# Design review: a minibinder against an Aeromonas Mov34/MPN/PAD-1 family protein

Target sequence: MKCHDEFVTYTSAELRGMYIHIPKRIISLLSKYMQGGSMNEAGGMLFGSLRNNSLYILTATEPSHEDKFHRFSISMNKEKMQKRIDDMYYNHKQHYVGDWHTHPENKPSPSPQDLLTAKGFLSNQDALNYFAMIIVSCISFSESYIGLCDRSKEYIFHVQE

Starting binder sequence: RRRRERPVRLVSPDGRREAWFKLFIPDDDDDDDYEAAVASLDARLDAFAGGDDVRVEFEPDADAAAVRRLVRAVFLRRLRR

The target was a Mov34/MPN/PAD-1 family protein from Aeromonas, possibly a single domain of it. The site combined an exposed strand and its flanking loops (F72 to N77), a hydrophobic patch (M81, I85, Y96, F121 and F131) and an acidic group (E41, D99 and D114). The 81-residue starting binder paired its strand 3 with the target strand and laid helix 2 across the hydrophobic and acidic residues.

All structures and effects on binding were computed with a model, and none was measured.

## 1. L76H

Binder L76, in helix 2, rested against target Y96, T117, F121 and F131. With histidine there, predicted affinity decreased sharply. The variant could not be placed reliably on the target, probably because a polar ring suited this largely aromatic pocket poorly.

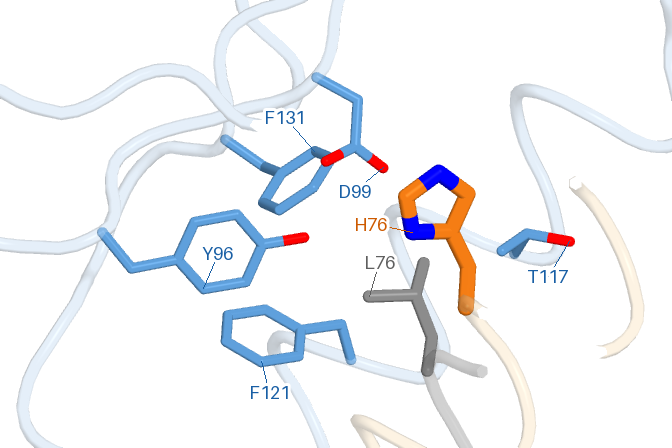
L76H near target Y96, T117, F121 and F131, with the old side chain gray, the new one orange and target residues blue. Here and below, any dashes link polar atoms that lie close in one sampled model; the text follows the consensus of the predictions, so the two can differ.

## 2. L45Y

Tyrosine replaced binder L45, a helix 1 residue touching target I74 and M76. The variant came out far behind in the prediction. Y45 met M76 and hydrogen-bonded to the backbone of target N77, but the binder shifted, and its V56 replaced V54 as the backbone partner of I74. The larger ring may have disturbed the strand pairing.

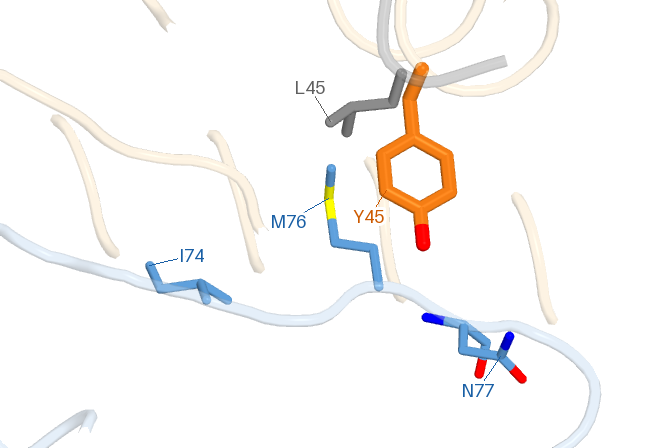
L45Y with target I74, M76 and N77.

## 3. L45Y and E57Q

The substitution at L45, beside target I74 and M76, was combined with E57Q in strand 3, where the glutamate only grazed target F69 and H70. The pair was predicted to bind more tightly and became the working design.

Y45 hydrogen-bonded to the backbone of target M76 and N77, and Q57 to target S73. Binder D29 also gained contacts with target S111 and Q113. Only E57Q distinguished this variant from trial 2, so glutamine made the difference when Y45 was present, perhaps by securing the strand at S73.

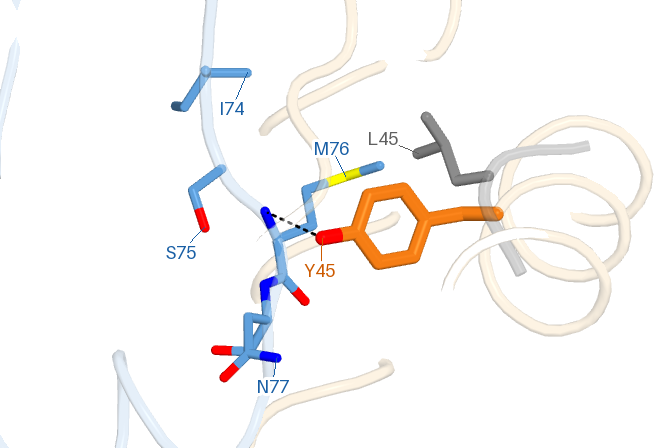
L45Y with target I74, S75, M76 and N77.

## 4. Y34F

Binder Y34, in helix 1, lay against target Q113. Removing its hydroxyl gave a design inferior by the score. F34 touched both Q113 and target L116, while binder D29 lost its new contacts and binder L41 left target M76. Those losses may have outweighed the added packing.

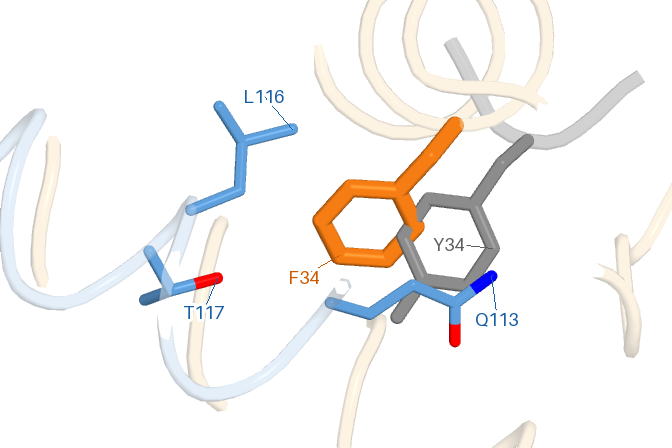
Y34F with target Q113, L116 and T117.

## 5. V54L and R68I

Binder V54, in strand 3, made only glancing contact with target I74 to M76. R68, in helix 2, formed salt bridges with target E41 and D114 and a hydrogen bond with H101. Together, the substitutions greatly decreased predicted affinity, and no dependable pose emerged. Removing a positive charge from an acidic site was a plausible cause, although V54L could have contributed.

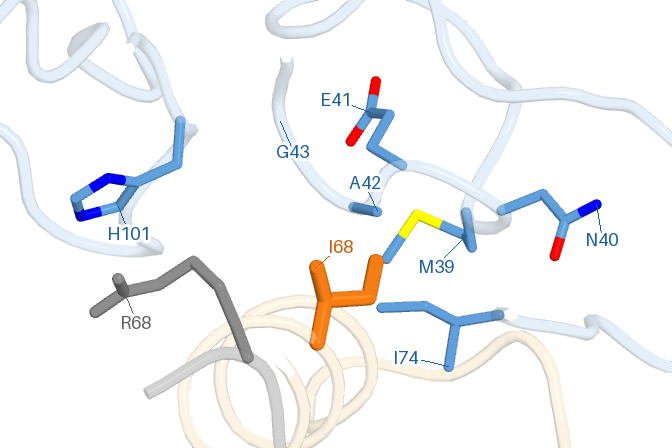
R68I with nearby target residues, including E41, I74 and H101.

## 6. R55S

Serine replaced binder R55, which hydrogen-bonded from strand 3 to the backbone and side chain of target S73 and leaned on I74. The variant was predicted to bind much more weakly. S55 still bonded to the S73 side chain, but its other contacts disappeared, as did the bond from binder Q57 to S73. The position seemed to need arginine's reach.

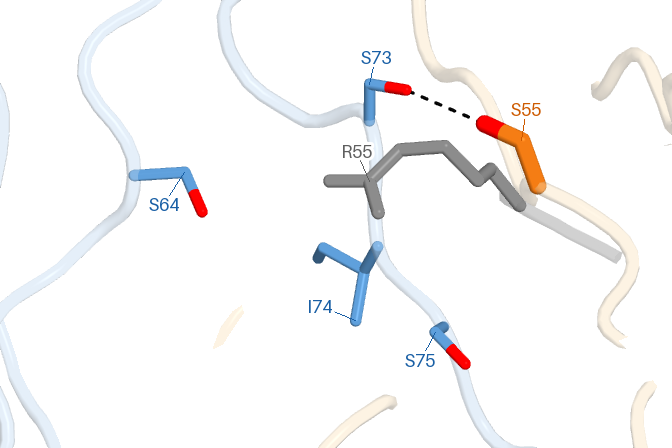
R55S with target S64, S73, I74 and S75.

## 7. D52N and R68K

Binder loop residue D52 bonded through its backbone to target N77, while R68 engaged target E41, H101 and D114. The double substitution fell far behind the working design in the prediction and had no reliable placement. Lysine keeps the charge but lacks arginine's broad hydrogen-bonding group, which may have mattered. Its effect could not be separated from that of D52N.

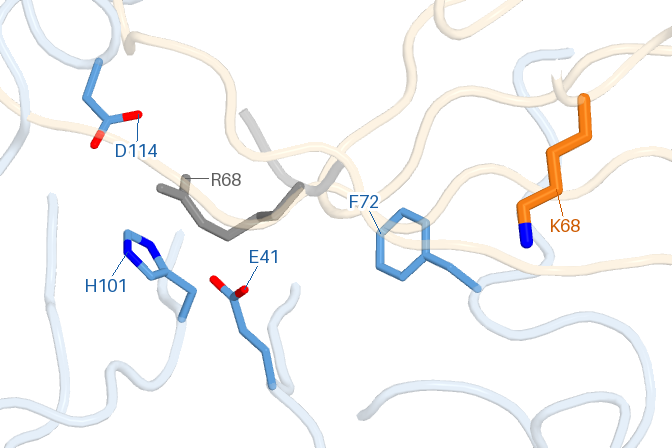
R68K, with the variant laid onto the earlier design's pose, beside target E41, F72, H101 and D114.

## 8. Y45L and D53R

This trial restored leucine at binder Y45, which contacted target M76 and N77. It also reversed the charge of loop residue D53, which hydrogen-bonded to target S75 and formed a salt bridge with K80. The result was far inferior by the score, and its pose was uncertain. Repulsion from K80, loss of the tyrosine's hydrogen bonds, or both could have been responsible.

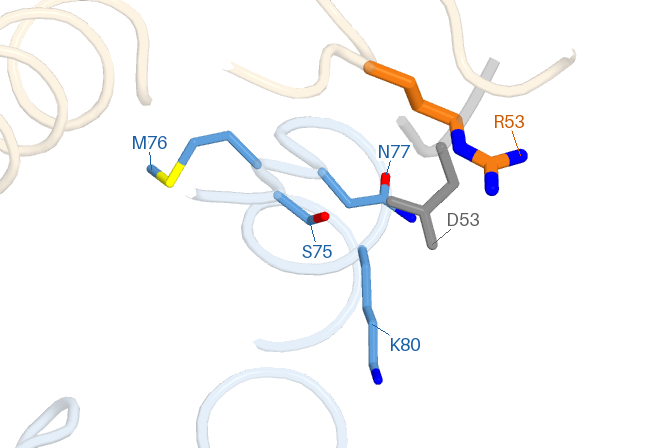
D53R with target S75, M76, N77 and K80.

## 9. D31E

Binder D31, in helix 1, had no consistent contact with the target. Lengthening it to glutamate caused a large decrease in predicted affinity. E31 reached target L116, while binder D29 lost target S111 and Q113 and binder Y45 stopped packing against N77. These modest changes did not explain the size of the drop.

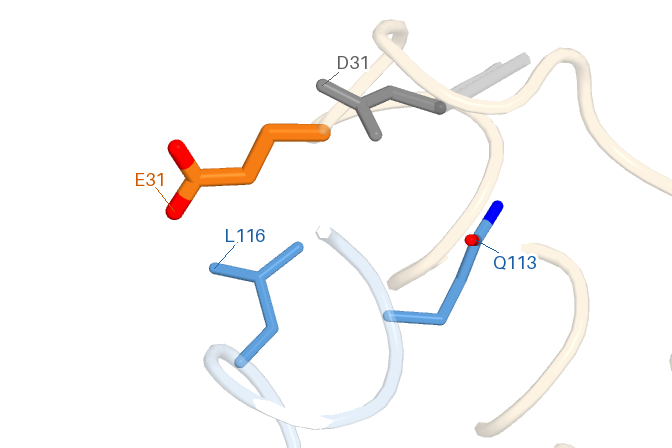
D31E with target Q113 and L116.

## 10. F58A

Binder F58, in the loop after strand 3, sat against target F72. The alanine variant came out far behind in the prediction. The binder moved, with A58 making backbone hydrogen bonds to target S73 and I74. These apparently could not replace the packing of the aromatic ring.

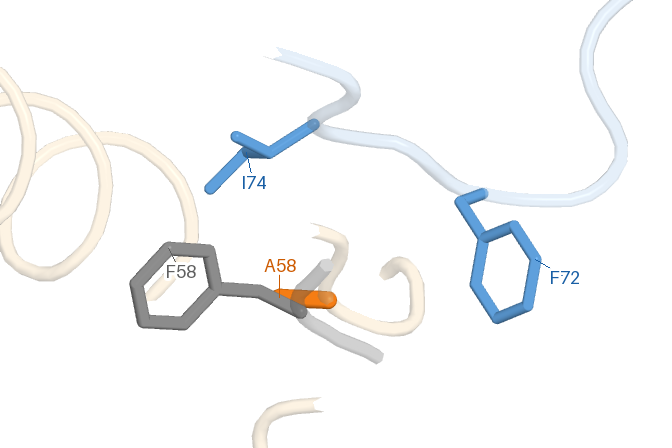
F58A, with the old binder laid onto the new pose, beside target F72 and I74.

## 11. F75L

Binder F75, in helix 2, contacted target M45 and M81. With leucine there, predicted affinity increased, and F75L joined L45Y and E57Q in the working design.

L75 fitted against target M76, K78 and M81 in a shifted pose. Binder D31 and Y34 reached target L116, and Y34 hydrogen-bonded to T117. The smaller side chain may have let the helix settle more favorably. Binder D29 lost S111 and Q113 here too, so those contacts were evidently dispensable.

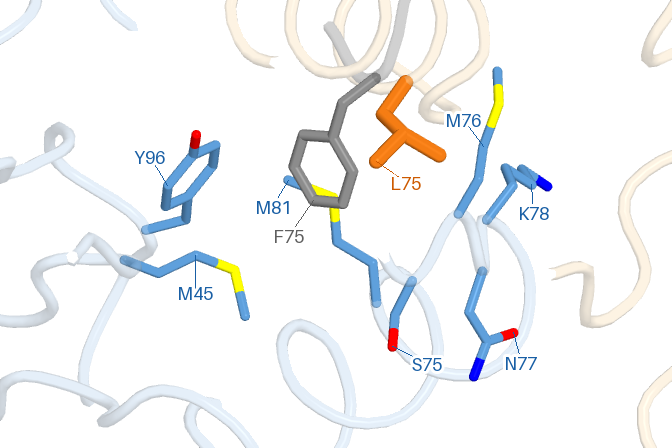
F75L with surrounding target residues, including M45, M76, K78 and M81.

## 12. F58R

In the new pose, binder F58 paired its backbone with target F72 and lay against both F72 and I74. The arginine variant was predicted to bind far more weakly. R58 kept the F72 contacts but lost I74, and the distant salt bridge from binder R80 to target D86 also disappeared. Taken with F58A, this suggested a need for a large hydrophobic side chain.

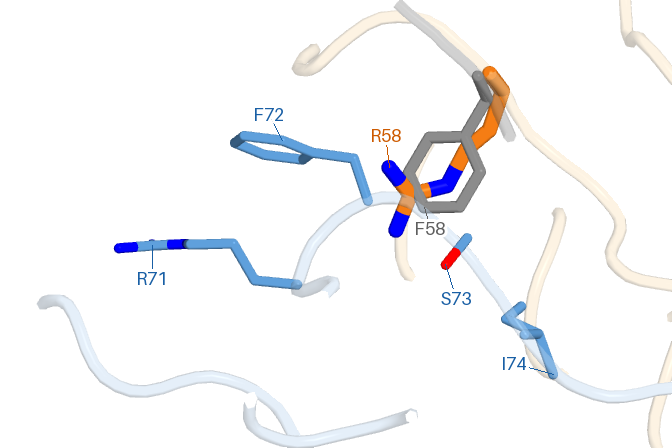
F58R with target R71, F72, S73 and I74.

## 13. Q57E

Binder Q57, which by now only brushed target F72 and S73, was returned to glutamate. Predicted affinity was essentially unchanged, and the working design kept Q57. E57 was just as peripheral, suggesting that the benefit of glutamine in trial 3 belonged to the earlier pose.

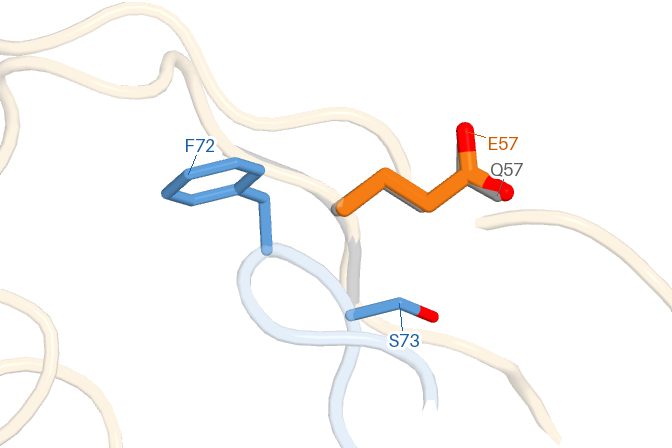
Q57E with target F72 and S73.

## 14. A49F and L79R

Binder A49, in helix 1, no longer had a steady partner, whereas L79, just past helix 2, nestled among target M81, Q82, I85 and Y96. Substituting both made the design far inferior by the score and left no trustworthy pose. A charge in the hydrophobic patch was a likely problem, but the added bulk at position 49 was not tested separately.

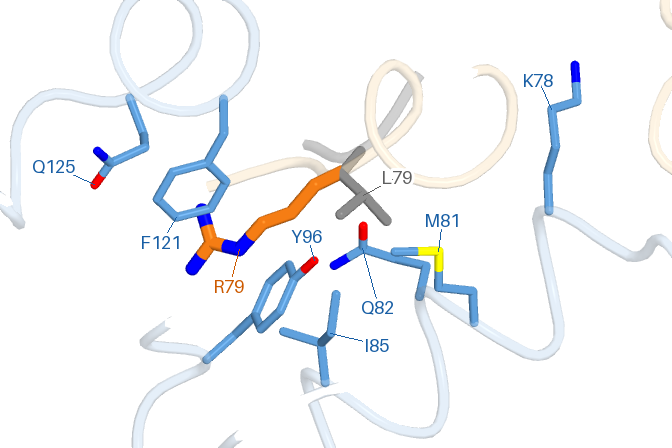
L79R with target residues including M81, Q82, I85, Y96 and F121.

## 15. Y34F

Y34F was tried again, with the binder tyrosine now touching target Q113 and L116 and hydrogen-bonding to T117. The variant came out ahead in the prediction and became the working design.

F34 kept both packing contacts without the hydrogen bond, and binder L76 exchanged target Y96 for F131. The background differed from trial 4 only by F75L, whose shifted pose may have favored a purely nonpolar ring beside L116.

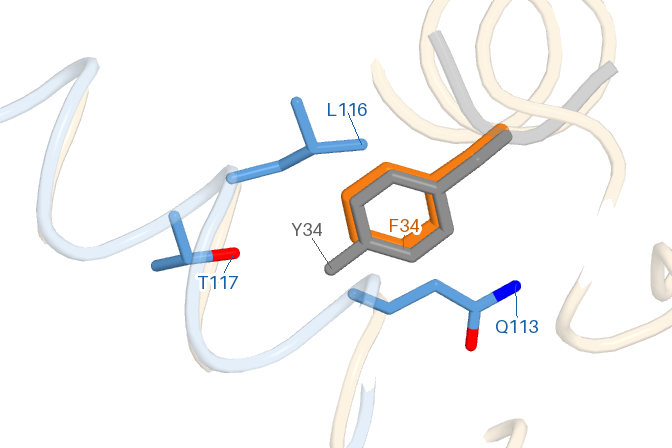
Y34F beside target Q113, L116 and T117.

## 16. V67M and L76H

Both substitutions lay in binder helix 2, where V67 touched target I74 and L76 touched target T117, F121 and F131. Predicted affinity decreased steeply, and the model found no convincing pose. The resemblance to trial 1 pointed to histidine as a likely cause, leaving the effect of V67M unknown.

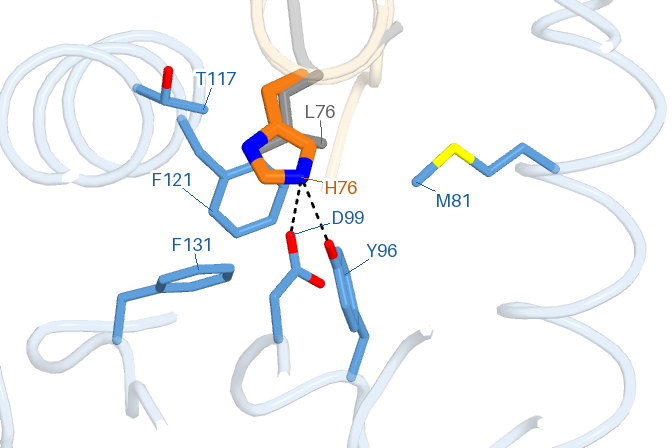
L76H with target residues including Y96, T117, F121 and F131.

## The final design

The best design came from trial 15 and carried Y34F, L45Y, E57Q and F75L. It was predicted to bind much more tightly than the starting binder, and its interface was modelled with confidence.

Final binder sequence: RRRRERPVRLVSPDGRREAWFKLFIPDDDDDDDFEAAVASLDARYDAFAGGDDVRVQFEPDADAAAVRRLVRAVLLRRLRR

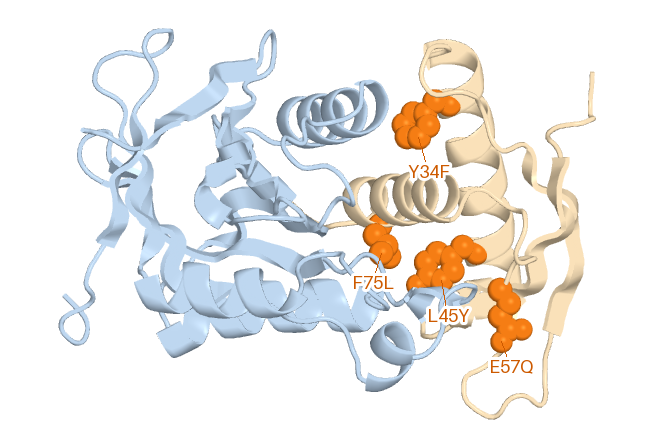
The final complex, with the target pale blue, the binder pale orange and the side chains that differ from the start as orange spheres.

## What the predictions favored

The predictions favored a binder that paired with the target's exposed strand and covered the neighboring hydrophobic patch. Binder V54, V56 and F58 made backbone hydrogen bonds to target M76, I74 and F72, respectively. Along that edge, phenylalanine was preferred at position 58 and arginine at 55, where it finally reached target D67, S73 and S75.

On the patch, the favored side chains were leucines at binder positions 75, 76 and 79, spanning target M81, I85, Y96, F121 and F131. Binder R68 lay against target E41, and R72 formed a salt bridge with D99, although R68 was changed only in pairs and R72 never. The value of binder F34, Y45 and Q57 depended on the rest of the design, so such positions merit retesting whenever the pose moves.

The predictions argued against histidine at binder position 76, serine at 55, alanine or arginine at 58 and, for unclear reasons, glutamate at 31. Paired substitutions gave less certain warnings against replacing R68, placing a charge at 79, or putting a positive residue near target K80.